The starting design is a helical minibinder of 79 residues, modelled against a copper binding protein of the plastocyanin/azurin family from Pseudomonadota.

Target sequence: MRTSRYWILLSLLIAGSSLADTVTVEIKGYQFIPEEVTVKPGDTVQWVNREKRQYHSVWFEELGEPESDYFFPGESTSRQFTQVGSFPYRCGPHPEMTGVVNVEE

Starting design: QPDIKREFDELYKKALRNPKNPKYRKYISLYRDFIEKYPNFESRDFLLSIPEGREFLRETIKIFRNDREIQREFPELFQ

This is the structural model for those sequences.
């Protein structure tokens, strides 16, 4: 009798599982590359710093979110997107460095 | 390369002139801890090559993130 409960829970986990993708945005030459990405709910965007010397950050300022920590060449920061919508962002130190994450079903 | 050690050292001297300012107090402690381990560092490339160097640079930037005058005075630190 107790084993049947565990089988039901395991089945729900398997049936509910979906593969979430990680999409990479590179940072080089004071640019987010690509500037605009489209992902699905549950996906993660990873920003990878490909500069030689400069630090950067990712800041969804218009959403009222805190700025990410600074990351140097070879470091990265990530954010999972669970809600459909458009998510503009910028670099904190470099306000002309901008990008957008679009989340679409 | 620009002399990033000179900028750290000059910022340290500036901080010692006003050590009750919370930003400068934080920087004094951070600078002393790093220099104790790495008294002869000279370059940004060296700092970026080791975890402690990256942390030293990152924490320095964070202390002064809203201080535009300090950032303009020390351009090698605040690229």
């Amino acid at each position: 009798m107790r084993t049947s409960r565990y089988w039901i829970l395991l089945s729900l986990l398997i049936a509910g599982s979906s593969l979430a993708d990680t999409v990479t945005v590179e940072i080089k030459g004071y640019q987010f590359i690509p500037e605009e990405v489209t992902v699905k709910p549950g996906d993660t965007v990873q920003w990878v710093n490909r500069e030689k010397r400069q630090y950067h950050s990712v800041w969804f300022e218009e959403l009222g979110e805190p700025e990410s920590d600074y990351f140097f060449p070879g470091e990265s920061t990530s954010r999972q997107f669970t809600q459909v919508g458009s998510f503009p962002y910028r670099c904190g130190p470099h306000p002309e460095m901008t990008g957008v994450v679009n989340v679409e079903e | 390369q620009p002399d990033i050690k000179r900028e750290f050292d000059e910022l340290y001297k500036k901080a010692l002139r006003n050590p009750k300012n919370p930003k400068y107090r934080k920087y004094i402690s951070l600078y002393r801890d790093f220099i104790e381990k790495y008294p002869n560092f000279e370059s940004r490339d060296f700092l970026l090559s080791i975890p402690e160097g990256r942390e030293f640079l990152r924490e320095t930037i964070k202390i002064f993130r809203n201080d535009r005058e300090i950032q303009r005075e020390f351009p090698e630190l605040f690229q």

The binder sits mostly on target loops. Its helix 4 lays Leu57 and Ile61 against an aromatic patch made of the target's Tyr55, Tyr70 and Phe72. Around them, binder Arg54, Arg58, Lys62 and the loop residue Arg65 pair with acidic target side chains. Helix 3 faces target Arg53, and the binder's C-terminus reaches target His94.

All structures and effects described here come from computation, not experiment. Each variant is made from, and compared with, the best design so far, called the parent.

The first swap is K62Q, at a helix 4 lysine that forms a salt bridge with target Asp69 and rests on target Tyr70. The prediction is essentially unchanged, and the parent stays. Glutamine keeps the ring contact without the salt bridge, which suggests that this charge pair adds little.

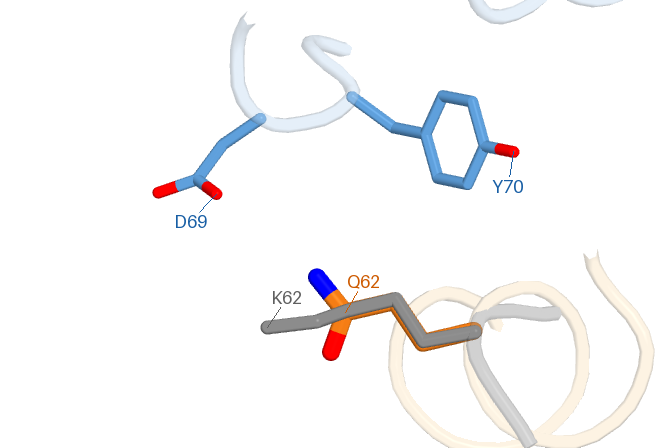
K62Q is shown beside target Asp69 and Tyr70, with the old side chain in gray, the new one in orange and target residues in blue. In every panel, a dashed line is a polar contact in that particular model; the discussion ignores those that don't recur across predictions.

I61L changes the helix 4 residue that lies against target Tyr55, Tyr70 and Phe72. The result is a large predicted gain, and this variant becomes the parent. Leucine touches the same rings, while binder Gln79 adds a hydrogen bond to target Gln54. Leucine may fit the patch or the helix more comfortably, but the contacts do not account for so large an effect.

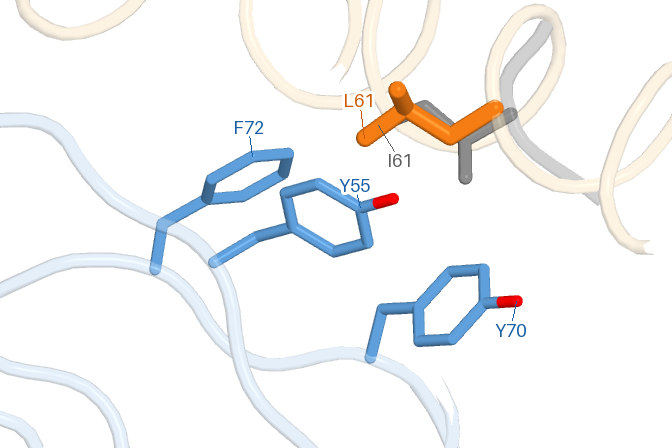
I61L is shown with target Tyr55, Tyr70 and Phe72.

R54N replaces a helix 4 arginine that leans on target Phe72, hydrogen bonds to the backbone of target Pro73 and pairs with target Glu75. It is computed to be strongly unfavorable. The variant cannot be placed reliably on the target. Asparagine is short and neutral, so it probably can neither cover the ring nor reach the carboxylate.

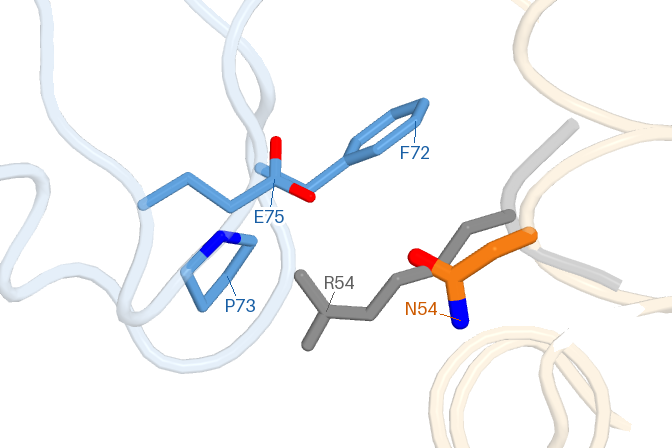
R54N is shown with target Phe72, Pro73 and Glu75.

R44P/F78W alters two helices. Binder Arg44, in helix 3, lies along target Arg53 and hydrogen bonds to its backbone, while binder Phe78, in helix 5, grazes target Tyr55. The pair brings a large predicted loss. Proline still touches Arg53 but makes no hydrogen bond, tryptophan remains at the fringe, and binder Leu61 leaves target Phe72. Proline may disturb its helix, though the swaps cannot be judged separately.

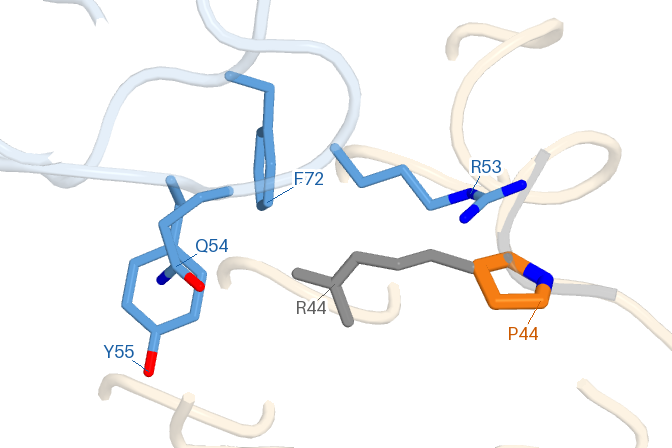
R44P is shown with target Arg53, Gln54, Tyr55 and Phe72.

D45Y puts a ring in place of the helix 3 aspartate that forms a salt bridge with target Arg53. The predicted loss is large. Tyrosine finds no lasting partner, and the neighborhood rearranges: Arg53 leaves binder Leu48, pairs with binder Glu76 and sits near the positive charge of binder Arg44. The aspartate seems to help position Arg53 in this parent.

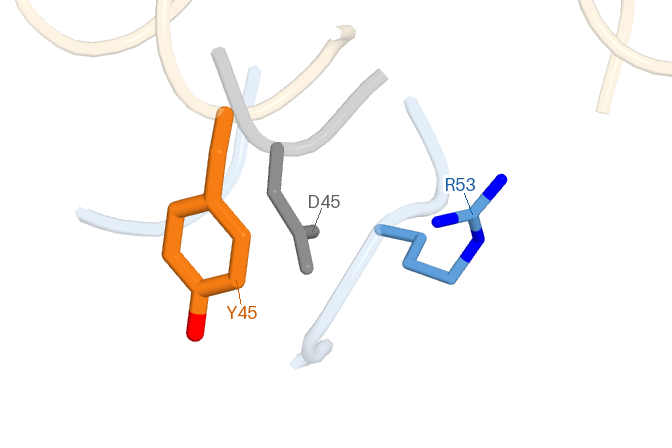
D45Y is shown with target Arg53.

Q79E changes the binder's terminal residue, which hydrogen bonds to target Gln54 and, through its backbone, to target Tyr30 and His94. This is computed to be unfavorable. Glutamate retains only the bond to Gln54. An extra negative charge at the chain end may shift the tail away from its backbone partners.

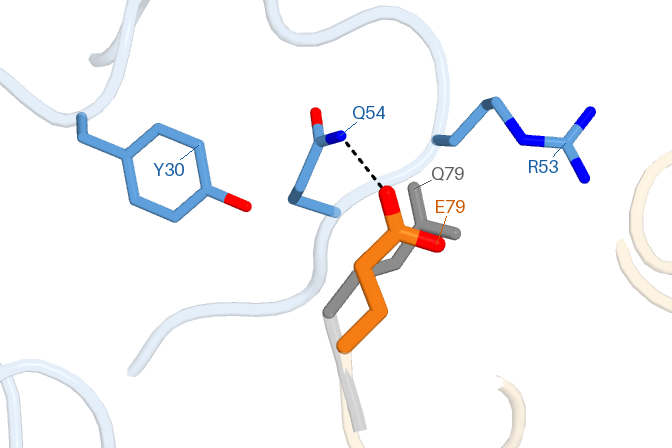
Q79E is shown with target Tyr30, Arg53 and Gln54.

In L57A, the swap falls on a helix 4 leucine that presses against target Phe72. A large predicted loss follows, and no trustworthy bound arrangement emerges. Alanine's methyl group likely leaves a gap beside the ring, and may also loosen the binder's own packing.

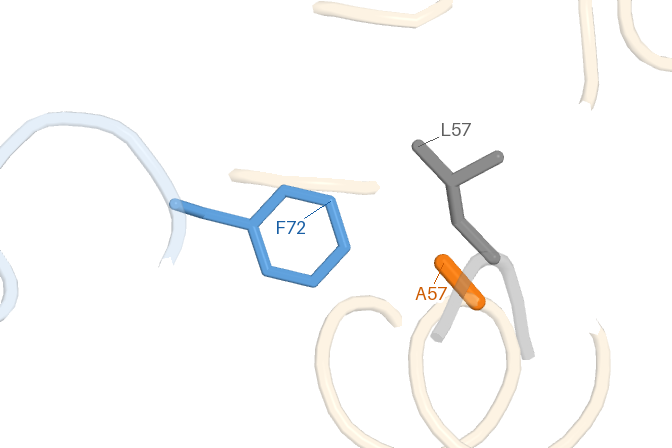
L57A is shown with target Phe72.

R44D reverses the charge of the binder arginine that contacts target Arg53 and bonds to its backbone. It is computed to be highly unfavorable. Aspartate does form a salt bridge with Arg53, but binder Leu61 loses target Phe72, and hydrogen bonds to target Pro73 and Tyr30 disappear. An attractive local pairing can apparently cost more elsewhere than it returns.

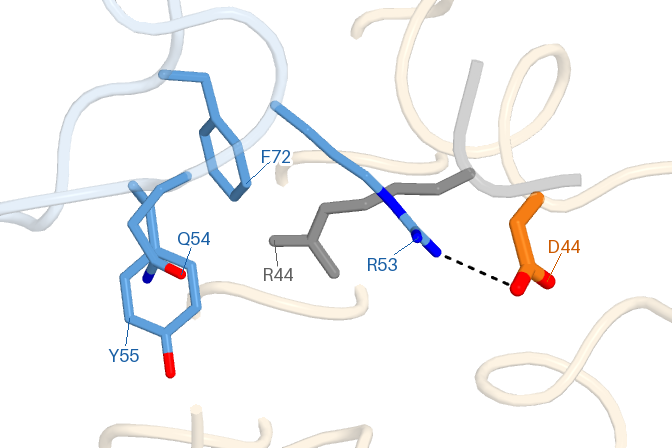
R44D is shown with target Arg53, Gln54, Tyr55 and Phe72.

L57Q/R58W changes neighbors in helix 4 that both touch target Phe72. Binder Arg58 also pairs with target Glu75 and hydrogen bonds to the backbone of target Tyr70. The outcome is a large predicted loss, with no dependable placement of the binder. A polar group beside the ring, the missing positive charge or the bulk of tryptophan could each be responsible.

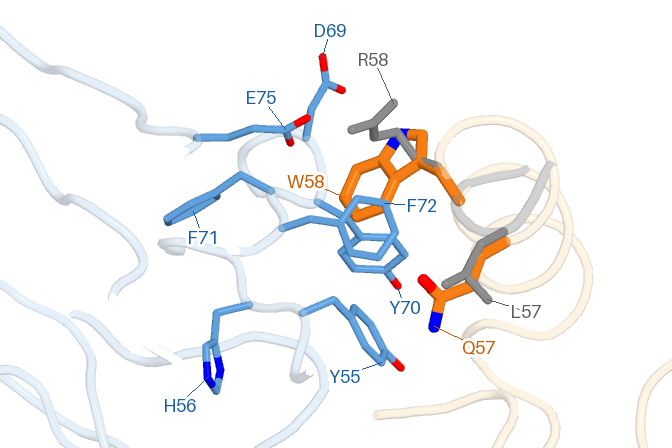
L57Q/R58W is laid onto the parent's pose, with target residues including Tyr70, Phe72 and Glu75.

R54F/Q79I introduces two hydrophobic side chains. The binder's arginine touches target Phe72, Pro73 and Glu75, and its glutamine bonds to target Tyr30, Gln54 and His94. Together the swaps are computed to be strongly unfavorable, and how the variant sits is uncertain. The resemblance to R54N points toward the missing arginine, although the tail swap may contribute.

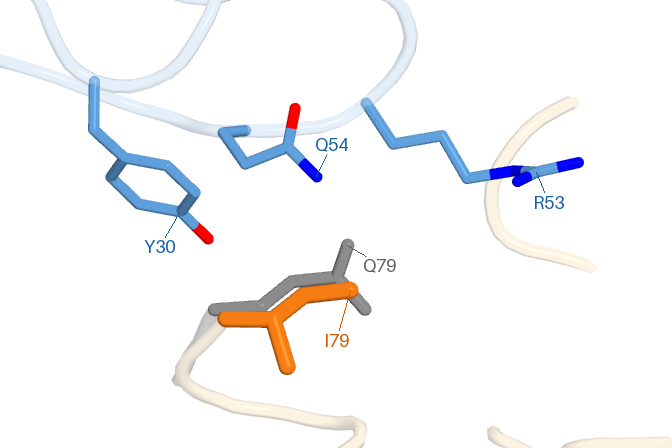
Q79I is shown with the variant laid onto the parent's pose, near target Tyr30, Arg53 and Gln54.

P75Q replaces a helix 5 proline that has no persistent contact with the target. It yields a predicted gain and joins I61L in the parent. The new residue's backbone hydrogen bonds to target Gln54 and Tyr55, while its side chain lies against target Pro93 and bonds to that residue's backbone. Binder Phe78 gains a backbone bond to target Gln54, although binder Arg44 and Asp45 lose their polar links to target Arg53. Proline lacks an amide hydrogen and restricts the chain, so replacing it plausibly lets helix 5 engage these loops.

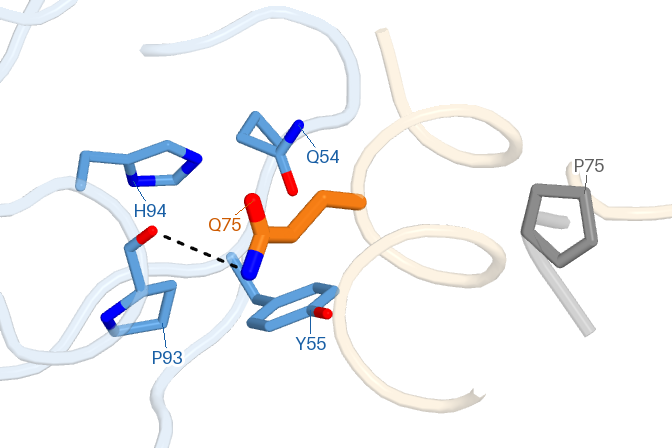
P75Q is shown with the old binder laid onto the new pose, beside target Gln54, Tyr55, Pro93 and His94.

L61V shortens the binder leucine, which now rests on target Tyr55 and Tyr70. The swap is computed to be about neutral and is not kept. Valine reaches the same rings, while binder Arg58 leaves target Phe72 and binder Gln75 trades backbone hydrogen bonds for side-chain ones. Since valine is branched like isoleucine, branching alone is unlikely to explain the earlier preference for leucine.

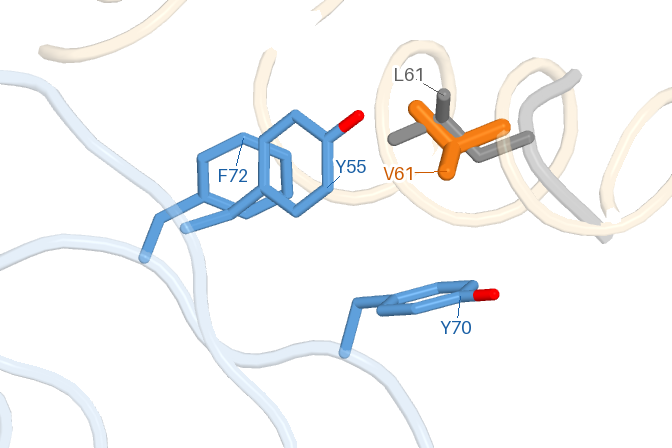
L61V is shown with target Tyr55, Tyr70 and Phe72.

R44Y/L48Y places two tyrosines on helix 3. Binder Arg44 lies against the like-charged target Arg53, and binder Leu48 touches target Arg53 and Phe72. The prediction hardly moves, so the parent stands. Both tyrosines contact Arg53, and Tyr48 also bonds to its backbone and covers target Phe72 and Pro73. Meanwhile binder Lys62 loses its salt bridge and binder Gln75 rearranges its bonds, so the additions may simply be offset.

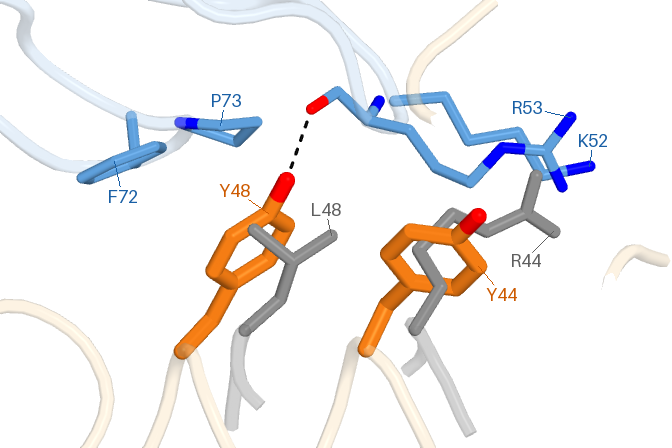
R44Y/L48Y is shown with target Lys52, Arg53, Phe72 and Pro73.

R58Y exchanges the binder arginine that spans the target's Asp69, Tyr70 and Phe72, bonds to the Tyr70 backbone and pairs with Glu75. It produces a large predicted loss. Tyrosine only brushes the target's rings, and binder Arg54 and Lys62 lose their ring contacts too. Arginine's long, flexible stem and charged tip appear to suit a site where aromatic and acidic groups adjoin.

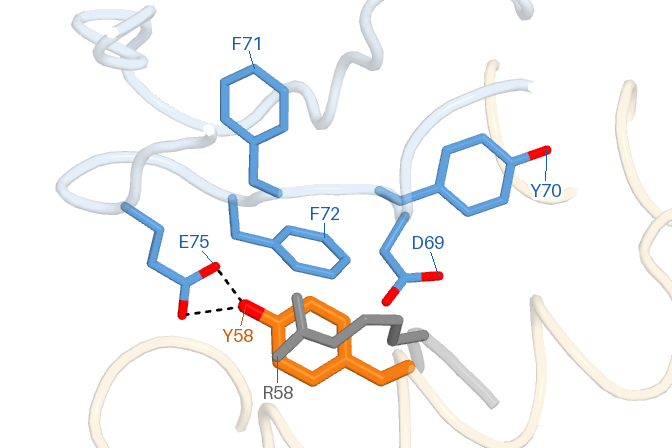
R58Y is shown with target Asp69, Tyr70, Phe71, Phe72 and Glu75.

R54Q/L61S puts neutral polar residues in helix 4, where the arginine engages target Phe72 and Glu75 and the leucine meets target Tyr55 and Tyr70. This is computed to be very unfavorable. The glutamine only bonds to the backbone of target Pro73, and the serine only touches Tyr70. Lost charge pairing and reduced hydrophobic cover may both matter.

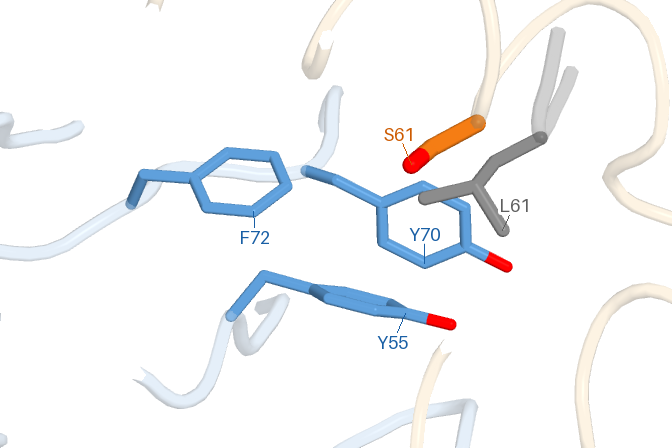
L61S is shown with target Tyr55, Tyr70 and Phe72.

D45Y/Q71F changes two binder residues at the margin: Asp45 now just skims target Arg53, and Gln71 in helix 5 lightly touches target Tyr55 and Tyr70. The variant shows a predicted loss. Yet the tyrosine hydrogen bonds to Arg53, and the phenylalanine settles on target Tyr70 and Pro93, so the contacts do not explain the result. D45Y is a suspect, having fared poorly alone in an earlier parent.

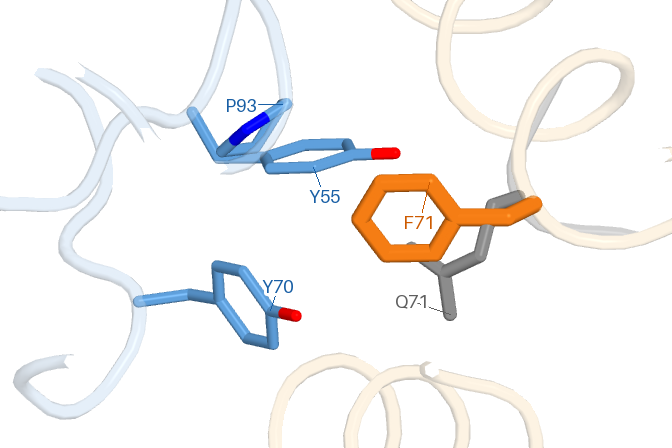
Q71F is shown with target Tyr55, Tyr70 and Pro93.

L61D sets a carboxylate where the binder's leucine meets target Tyr55 and Tyr70. The predicted loss is large. Aspartate retains only Tyr70, and helix 5 loses hydrogen bonds to target Pro93 and Gln54. Stripping water from a charge among aromatic rings is costly, which probably explains why this position accepts valine but not aspartate.

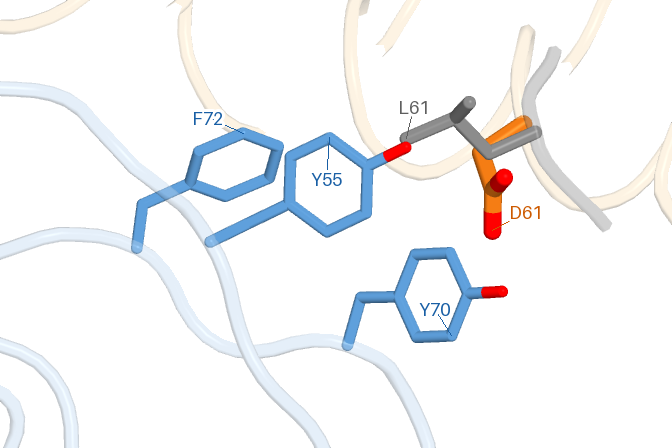
L61D is shown with target Tyr55, Tyr70 and Phe72.

R58V/Q79F replaces the binder arginine that engages target Asp69, Tyr70, Phe72 and Glu75, along with the terminal glutamine, whose backbone now bonds to target Arg53. The combination is computed to be unfavorable. Valine touches Tyr70 and Phe72 without the arginine's polar bonds, and phenylalanine spreads over target Arg53, Tyr55, Phe72 and Pro73. The binder shifts, taking its Arg44 and Leu48 off Arg53. The new packing seemingly falls short of replacing what is lost.

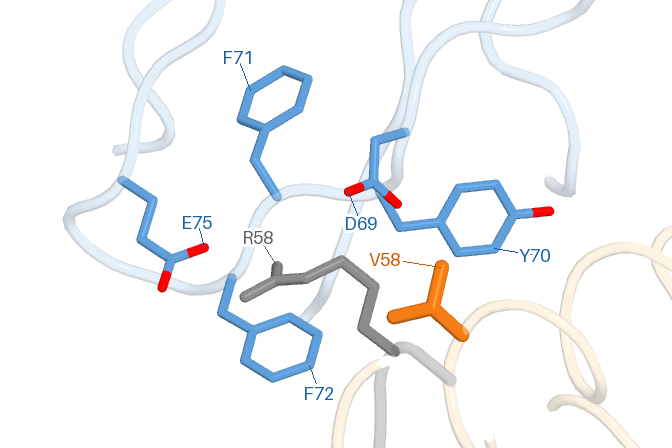
R58V is shown with target Asp69, Tyr70, Phe71, Phe72 and Glu75.

E7R/R44L changes a helix 1 glutamate with no regular target contact and the helix 3 arginine that lies close to target Arg53. The pair is computed to be favorable and is carried forward. Binder Arg7 also stays off the interface, and Leu44 scarcely reaches Arg53. However, binder Asp45 regains its salt bridge with Arg53, binder Leu61 returns to target Phe72, and binder Gln71 bonds to target Tyr55, while binder Gln75 gives up its backbone bonds. Relief of charge repulsion is a plausible reason, but neither swap is tested alone.

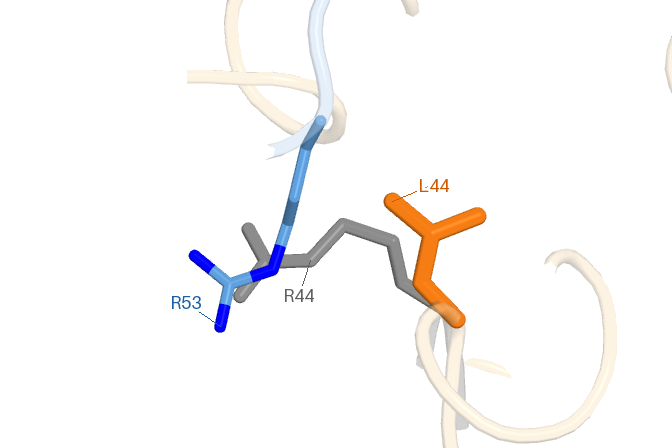
R44L is shown with target Arg53.

The best design overall is E7R/R44L/I61L/P75Q, a large predicted gain over the start, with a confidently modelled interface.

Final design: QPDIKRRFDELYKKALRNPKNPKYRKYISLYRDFIEKYPNFESLDFLLSIPEGREFLRETLKIFRNDREIQREFQELFQ

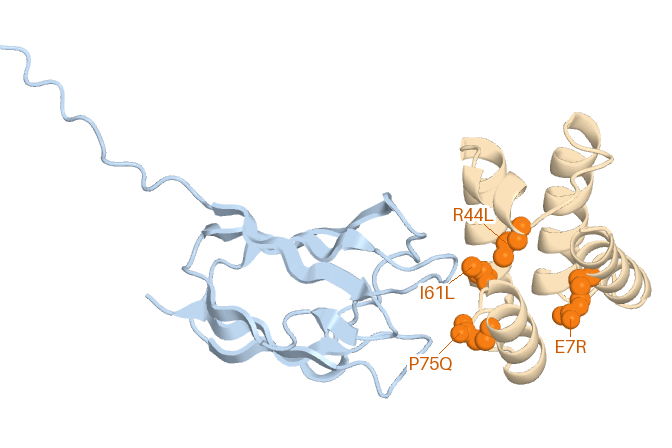
The whole final complex is shown with the target in pale blue, the binder in pale orange and the side chains that differ from the start as orange spheres.

For this target, the predictions favor a hydrophobic center on helix 4 flanked by long, positive side chains. Binder Leu57, helped by Leu48 from helix 3, covers target Phe72. Binder position 61 needs an aliphatic residue against target Tyr55 and Tyr70, with leucine preferred to isoleucine and valine about equal to leucine where tried. Binder Arg54 and Arg58 combine packing on target Phe72 with salt bridges to target Glu75, and every variant replacing either is a predicted loss. The charge at binder position 62 appears dispensable.

At the edges, the predictions favor binder Asp45 opposite target Arg53, and glutamine over proline at binder position 75, where it ends up hydrogen bonding to target Gln54, Tyr55 and His94. Glutamine is also preferred to glutamate at the binder's C-terminus. Leucine at binder position 44 is favored in combination with E7R, whereas variants with aspartate or proline there fare poorly. The predictions argue against shrinking binder Leu57, placing charged or polar residues in the hydrophobic center, and trading the helix 4 arginines for short or aromatic side chains. They also give no support to adding rings merely to enlarge the contact, since no variant with a new aromatic residue improves on its parent.